Engineer: The target is a DUF5655 domain-containing protein from Actinomycetes: MSESADDAIAAFFAGKPHSLEIFTVLRELIAANGPAELSVASQIGFGRARKFAWVSLYNISGRNPEGTVQIMLAIDREIAGPPVYRVNQVGRARWNHLVVVHSLAEAHDPELADLIAAAYRFGAK

The starting antibody Fv, numbered sequentially along each chain, is: VH: QVQLVQSGAEVKKPGSSVKVSCKASGGTLTRTAISWVRQAPGQGLEYLGWIIINTGIAKYNEKFKGRVTITADKSTSTAYMELSSLRSEDTAVYYCARSDYSLTKGYSYLEYWGQGTMVTVSS VL: DVVMTQSPLSLPVTLGQPASISCRSSQSLLFSDGNTYLYWFQQRPGQSPRRLIYKNGNRDSGVPDRFSGSGSGTDFTLKISRVEAEDVGVYYCMQSIDFPFTFGQGTKLEIK

Predicted complex (target, then binder):
Amino acid sequence: MSESADDAIAAFFAGKPHSLEIFTVLRELIAANGPAELSVASQIGFGRARKFAWVSLYNISGRNPEGTVQIMLAIDREIAGPPVYRVNQVGRARWNHLVVVHSLAEAHDPELADLIAAAYRFGAK
Amino acid sequence: QVQLVQSGAEVKKPGSSVKVSCKASGGTLTRTAISWVRQAPGQGLEYLGWIIINTGIAKYNEKFKGRVTITADKSTSTAYMELSSLRSEDTAVYYCARSDYSLTKGYSYLEYWGQGTMVTVSS
Amino acid sequence: DVVMTQSPLSLPVTLGQPASISCRSSQSLLFSDGNTYLYWFQQRPGQSPRRLIYKNGNRDSGVPDRFSGSGSGTDFTLKISRVEAEDVGVYYCMQSIDFPFTFGQGTKLEIK
Repeated sequence: MSESADDAIAAFFAGKPHSLEIFTVLRELIAANGPAELSVASQIGFGRARKFAWVSLYNISGRNPEGTVQIMLAIDREIAGPPVYRVNQVGRARWNHLVVVHSLAEAHDPELADLIAAAYRFGAK
Repeated sequence: QVQLVQSGAEVKKPGSSVKVSCKASGGTLTRTAISWVRQAPGQGLEYLGWIIINTGIAKYNEKFKGRVTITADKSTSTAYMELSSLRSEDTAVYYCARSDYSLTKGYSYLEYWGQGTMVTVSS
Repeated sequence: DVVMTQSPLSLPVTLGQPASISCRSSQSLLFSDGNTYLYWFQQRPGQSPRRLIYKNGNRDSGVPDRFSGSGSGTDFTLKISRVEAEDVGVYYCMQSIDFPFTFGQGTKLEIK
């Protein structure tokens, strides 16, 4: 079960070791808040009572080079400004916040850890 | 063998700051979080926050945000906790505790503890 | 924050007799992965806390088998089948289901 998920993660990041390194930091930041379920499909999803984070490797027009990771964070309020790249309201009490992480330095941004914590709380509901 | 060795006891005046260190050794330190927990004399345990040593990312119990700063020196595997604007109610033993992360099991929360550091705040 | 409530707060016990410590959480500690994020710690006089039980029923290495953890949802129990002199100290439950992680008030175990 955990081995199957680890194999799926390895396949997801095949040939993208810097992106995997960034993902590992994001996964640790999520786990520091408490438990979360991980699922691997076209995106890597994290959930509690509901999903609250989605990791992807989208290459918009081929401009997302290796070493870039996108994380979408569902939060019950709008949080504007860096490191949020885009925020869209998708429900009465749900805003999707897109963060594009280009480096380990950006993965270590305390503001990103705060956004992840807010999404983790959102996932409890 | 896992060890957490903390810096020595401190006596401080109100309004000052204290910085306690916690050196981790043993085992694989690549995915280690250090938590800080305090215990006032005759009282229970109170969680302050944590830091992931390799990343330097810290998270704080909101009760202490603004007064506590947790940092790490990755090269020496040492975490630091600094508490500012000290008051007499901050008199306590300050413990560090270690949680190791594995991809299959997540964190093993607060598995190993340091010896504690007594901080006395008196005028 | 998740509130953890222990009872009793003081527990005098005769050597060789069983002891039972209760812990209640303000919300379920059971997660959808089947794990219960409840922990027990022992603090002997003058010493640092020591983890005894992780994820409700799992004994840490080196912890005597007279210690056992049980319970479900919001109600948990630490049992000591036959109390020994070395068991004197304060016992704490803790949750890790949601940050900040929180402890019970502690239960002081003493020999009568």

Analyst: All structures and binding changes here are computed predictions, not observations.

Engineer: The first round is light-chain Y37F+D98G. Y37 rests against target P35, and D98 forms a salt bridge with target R48. How would the pair change engagement with the target?

Analyst: It weakens predicted engagement, so the starting design remains our reference. The variant has no reliable pose. Losing the hydroxyl or the charge pair could matter, as could a glycine loosening the loop.

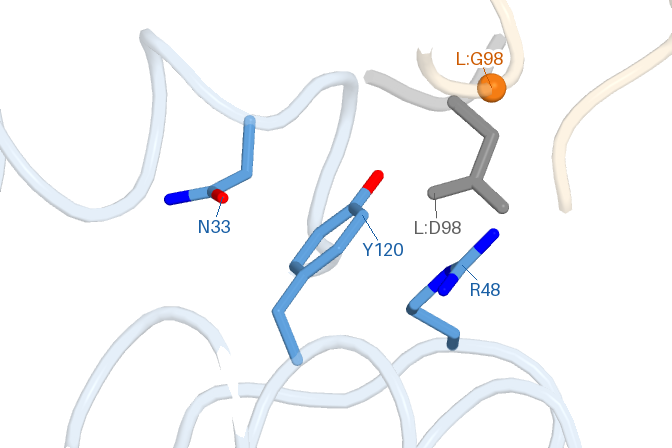
Light-chain D98G near target N33, R48 and Y120, with the old side chain gray, the new one orange and target residues blue. Each close-up shows one of several predicted models, with close polar atoms joined by dashes; a bond that most other predictions lack is treated as absent in the text.

Engineer: Heavy-chain Y107 touches target A31 and A32, while light-chain F31 lies against target P35, A36, E37 and R48. With heavy-chain Y107W + light-chain F31Y, does the binder hold on any differently?

Analyst: Yes, it is predicted to lose much of its hold. The new contacts are uncertain, but both edits add bulk, so at least one site may lack room.

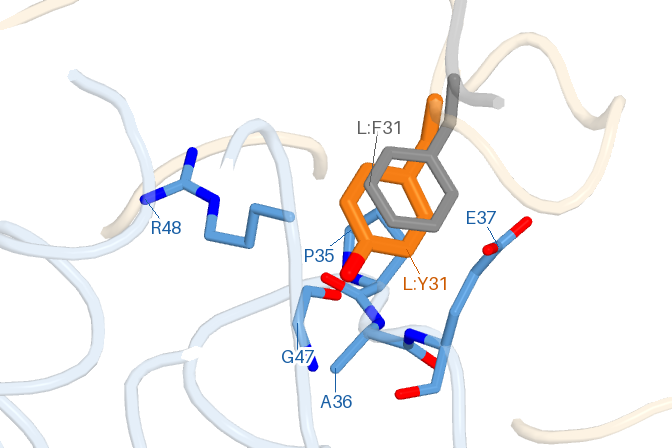
Light-chain F31Y, overlaid on the reference pose, with target P35, A36, E37 and R48.

Engineer: Heavy-chain T55 touches target V25 and H108. Heavy-chain Y101 hydrogen-bonds to target R27 and contacts target E28 and A31. Can T55N+Y101L out-bind the reference?

Analyst: No, it falls short in the prediction, with no dependable pose. Leucine lacks tyrosine's flat ring and hydroxyl, a plausible cost, though the asparagine may contribute.

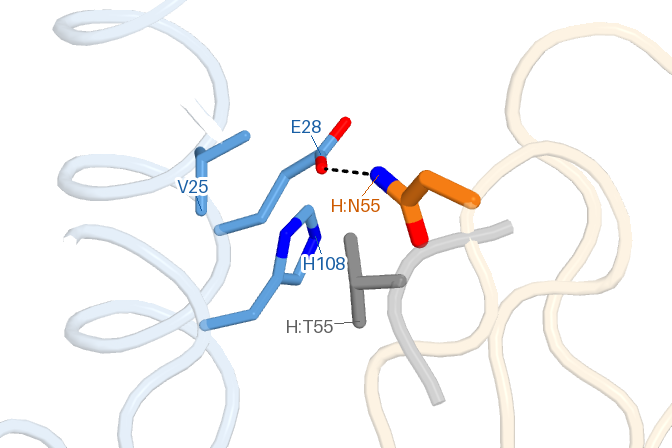
Heavy-chain T55N beside target V25, E28 and H108.

Engineer: Heavy-chain I57 sits against target L29 and H108. Heavy-chain L103 leans on target R27 and hydrogen-bonds to it through the backbone. Does I57S+L103Y improve binding, or is it a liability?

Analyst: It's a predicted liability. No trustworthy pose emerges, but serine probably gives up hydrophobic contact, and tyrosine may fit poorly beside the arginine.

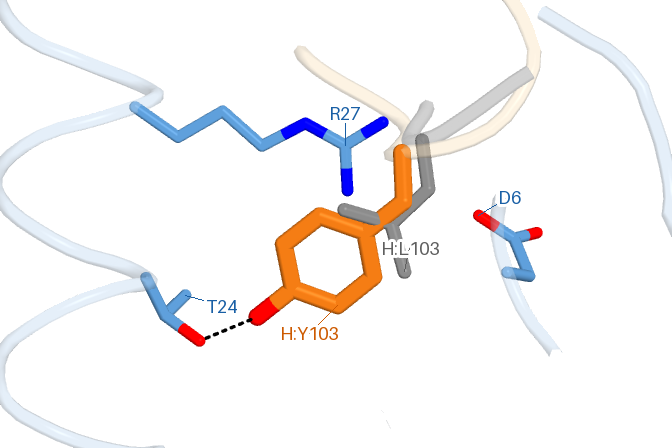
Heavy-chain L103Y with target D6, T24 and R27.

Engineer: Light-chain D33 has no consistent target contact, and light-chain I97 touches target P35. Is D33H+I97N predicted to strengthen or weaken binding?

Analyst: To weaken it. The variant's placement is unclear, but polar asparagine is probably a poorer partner for the proline ring. Removing the aspartate's charge could also matter.

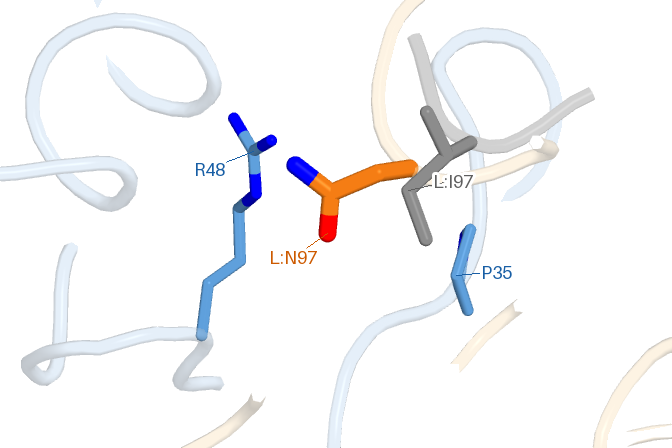
Light-chain I97N near target P35 and R48.

Engineer: Heavy-chain T55Y+I57H replaces the two residues touching target H108, which also reach target V25 and L29, respectively. Good idea or bad idea for binding?

Analyst: Bad idea, as computed binding drops. No pose is reliable. Two rings may crowd this patch, and both substitutions at heavy-chain 57 put a polar group where isoleucine meets a leucine.

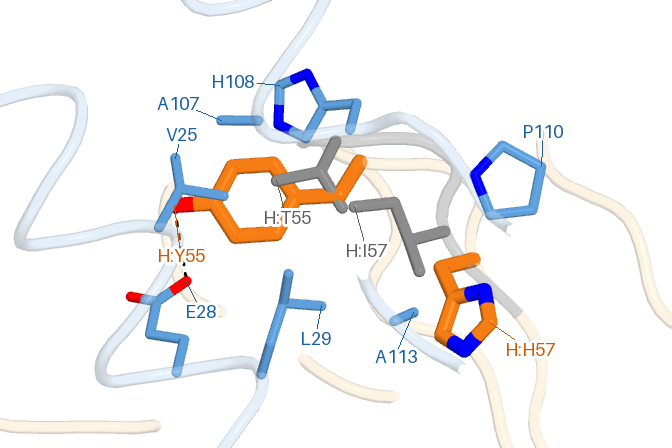
Heavy-chain T55Y+I57H with target V25, E28, L29 and H108.

Engineer: Next is heavy-chain L103I + light-chain F31T. The leucine contacts target R27, and the phenylalanine spans target P35, A36, E37 and R48. How would this change engagement?

Analyst: Predicted engagement weakens sharply, and the new contacts can't be assigned. Threonine probably cannot cover the surface the ring does. Both rounds editing light-chain F31 fare very badly, although neither isolates it.

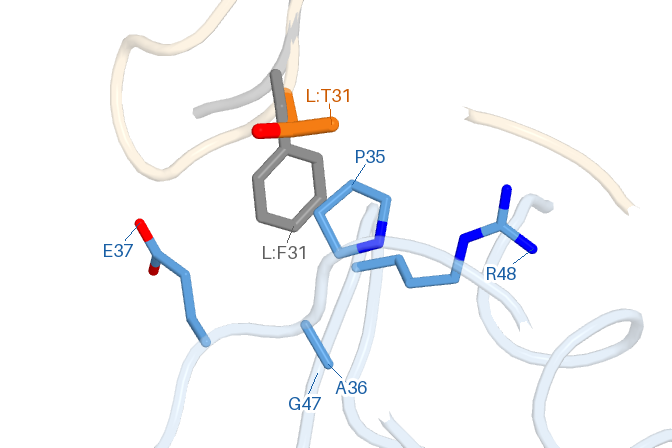
Light-chain F31T, overlaid on the reference pose, with target P35, A36, E37 and R48.

Engineer: Heavy-chain T32 has no stable contact, and heavy-chain Y107 meets target A31 and A32. If we swap in T32Y+Y107F, does the hold change?

Analyst: Yes, the modelled hold is far better, and this becomes the reference. Y32 still has no stable contact, and F107 only grazes target A31. Heavy-chain T55 gains hydrogen bonds to target E28 and H108, heavy-chain I57 reaches target E28, and both stop packing against that histidine. Heavy-chain K59 loses its close approach to the like-charged target R121. The edited residues' own contacts don't explain the gain, which may come from resettled loops.

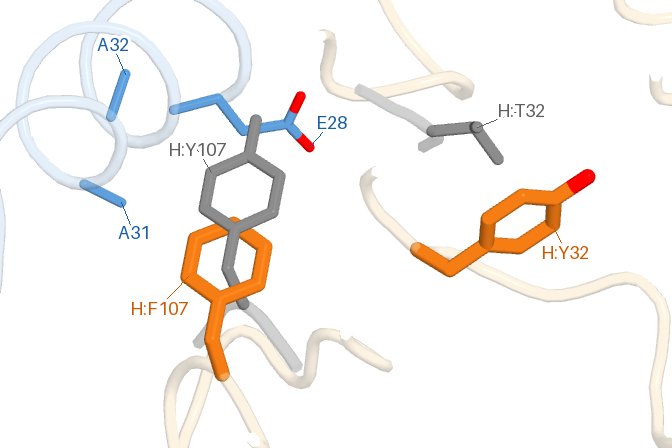
Heavy-chain T32Y+Y107F with target E28, A31 and A32.

Engineer: In this reference, heavy-chain A33 makes no lasting contact, and heavy-chain L103 just brushes target D6 and R27. Can A33L+L103G out-bind it?

Analyst: Yes, it is predicted to, and both edits carry forward. L33 lightly touches target A32, and G103 makes a backbone hydrogen bond to target R27. Heavy-chain R31 gains contact with target T24 and a salt bridge to target E28, and heavy-chain I52 reaches target L29, while the previous round's new contacts at heavy-chain 55 and 57 disappear. The leucine may help seat its neighbors, but glycine's share is unknown.

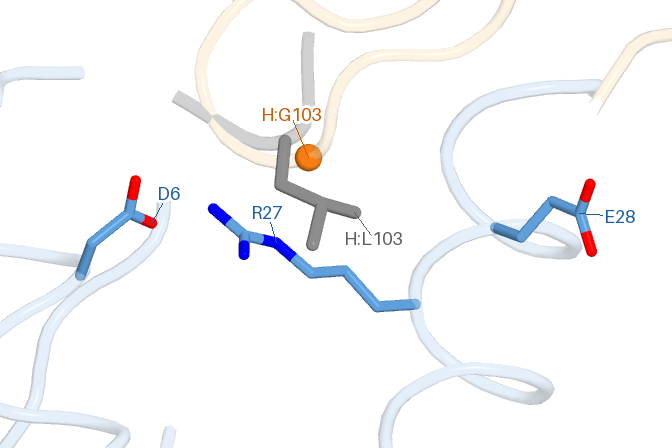
Heavy-chain L103G near target D6, R27 and E28.

Engineer: Heavy-chain Y32 now skims target E28, and heavy-chain Y101 lies against target E28 and A31. Is Y32S+Y101L an improvement or a liability?

Analyst: A large liability for predicted binding. S32 has no regular contact, and L101 hardly reaches target E28. Heavy-chain contacts with target D6, T24 and L29 also go, though light-chain F101 meets target N33. The rings may support the surrounding loops, which would fit the earlier loss involving heavy-chain Y101L.

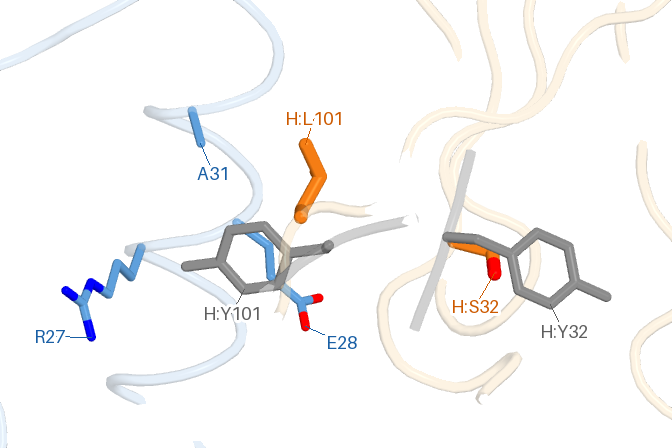
Heavy-chain Y32S+Y101L with target R27, E28 and A31.

Engineer: Heavy-chain W50 presses on target A32 and hydrogen-bonds to its backbone. Heavy-chain I52 contacts target E28 and L29. Is W50I+I52R expected to strengthen or weaken binding?

Analyst: It is expected to weaken it greatly, leaving no credible pose. Isoleucine cannot supply the indole's hydrogen bond, and arginine may suit the leucine surface poorly despite the nearby glutamate.

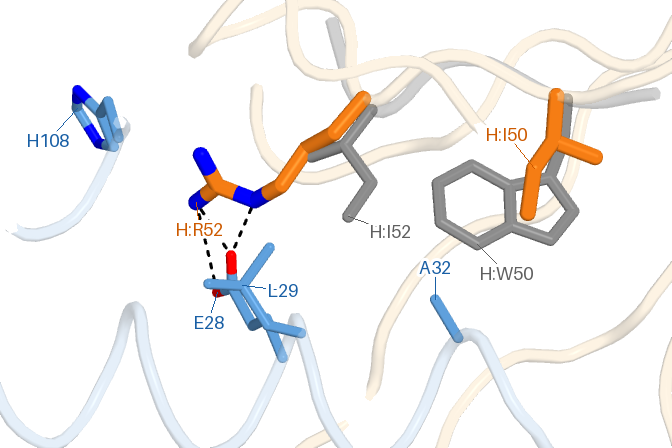
Heavy-chain W50I+I52R with target E28, L29, A32 and H108.

Engineer: Heavy-chain T55 touches target H108, and light-chain D98 pairs with target R48. Heavy-chain T55E + light-chain D98P: good idea or bad?

Analyst: Neither, really. Predicted binding holds steady, and the reference stays. E55 contacts target V25 and H108 and hydrogen-bonds to the latter, but sits near the like-charged target E28. P98 trades the salt bridge for contact with target Y120. Heavy-chain K59 pairs with target D114 and light-chain F99 gains a backbone hydrogen bond with target N33, while heavy-chain W50 loses its hydrogen bond. The gains and losses may cancel.

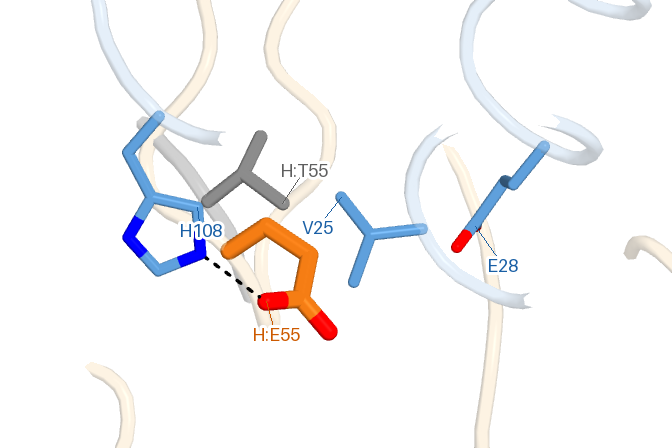
Heavy-chain T55E beside target V25, E28 and H108.

Engineer: The backbone of heavy-chain G103 hydrogen-bonds to target R27, and heavy-chain Y109 hydrogen-bonds to the backbone of target A31. How would G103L+Y109W change engagement?

Analyst: It strengthens predicted engagement and becomes the reference. The restored leucine keeps the backbone bond and adds packing against target R27. W109 gives up tyrosine's bond and settles on target A32. Added nonpolar contact may outweigh that loss and the lost contacts with target T24 and D6, though neither edit can be credited alone.

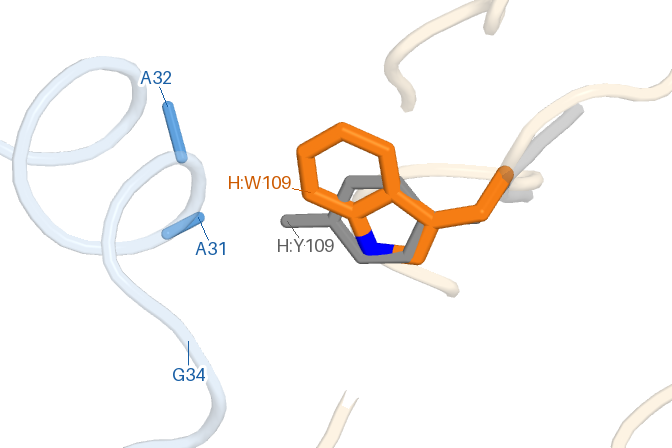
Heavy-chain Y109W near target A31, A32 and G34.

Engineer: Heavy-chain R31 and Y101 both touch target E28, and the arginine forms a salt bridge with it. With R31T+Y101W, does the binder hold on differently?

Analyst: Yes, it loses hold in the model. T31 touches and hydrogen-bonds to target E28, and W101 spreads over target R27, E28 and A31, but heavy-chain I52 leaves target E28 and L29. The broader ring apparently cannot make up for that and the missing salt bridge.

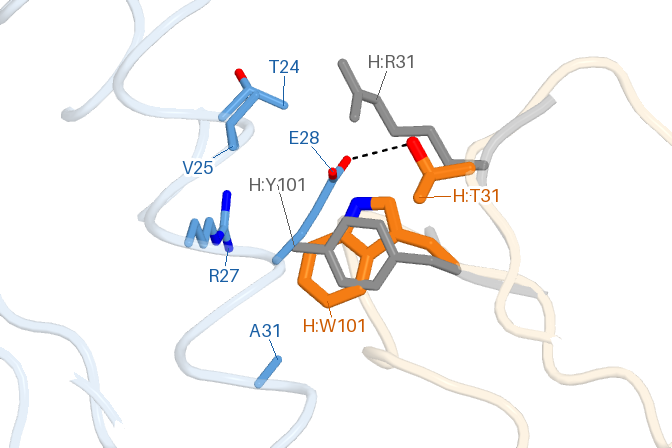
Heavy-chain R31T+Y101W with target T24, R27, E28 and A31.

Engineer: Heavy-chain R31 has that salt bridge to target E28, and heavy-chain L33 only grazes target A32. Can R31Y+L33F out-bind the reference?

Analyst: No, its predicted binding falls far short. Y31 touches target E28 without pairing charges, and F33 rests on target A32. Heavy-chain W50 loses its hydrogen bond, and heavy-chain I52 again leaves target E28 and L29. The rings may displace these neighbors, compounding the loss of charge.

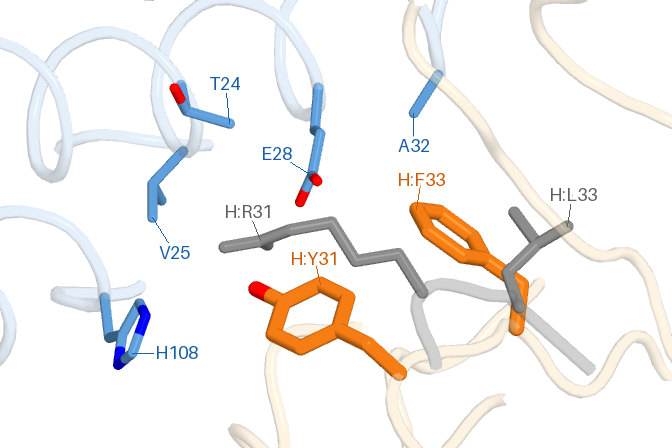
Heavy-chain R31Y+L33F with target T24, V25, E28 and A32.

Engineer: Which design comes out best overall?

Analyst: The one carrying heavy-chain T32Y+A33L+Y107F+Y109W, with a confidently modelled interface and far better predicted binding than the start: VH: QVQLVQSGAEVKKPGSSVKVSCKASGGTLTRYLISWVRQAPGQGLEYLGWIIINTGIAKYNEKFKGRVTITADKSTSTAYMELSSLRSEDTAVYYCARSDYSLTKGFSWLEYWGQGTMVTVSS VL: DVVMTQSPLSLPVTLGQPASISCRSSQSLLFSDGNTYLYWFQQRPGQSPRRLIYKNGNRDSGVPDRFSGSGSGTDFTLKISRVEAEDVGVYYCMQSIDFPFTFGQGTKLEIK

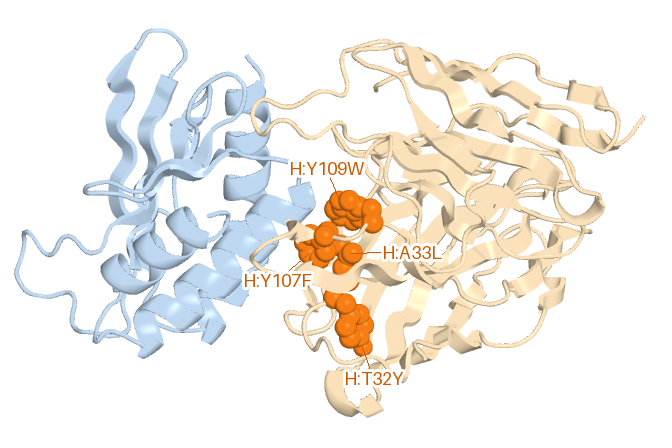
The whole final complex, target pale blue and binder pale orange, with side chains that differ from the start as orange spheres.

Engineer: What does this target want from a binder?

Analyst: The predictions favor aromatic and aliphatic cover over the target helix from R27 to A32. On the heavy chain, that means tryptophans at 50 and 109, phenylalanine at 107, tyrosine at 101, isoleucines at 52 and 57, and a positive R31 to pair with target E28. Heavy-chain Y32 and L33 may give indirect support, while heavy-chain 103 offers target R27 a backbone bond as either leucine or glycine.

Around target P35, they favor light-chain F31, Y37 and I97, with light-chain S32 hydrogen-bonding to target E37. Light-chain D98 pairs with target R48, though that bridge appears replaceable.

They argue against altering light-chain F31, removing the charge at heavy-chain 31, shrinking the rings at heavy-chain 32, 50 or 101, and putting polar residues at heavy-chain 52 or 57 or light-chain 97. Since the edits all come in pairs, each single-position preference remains an inference.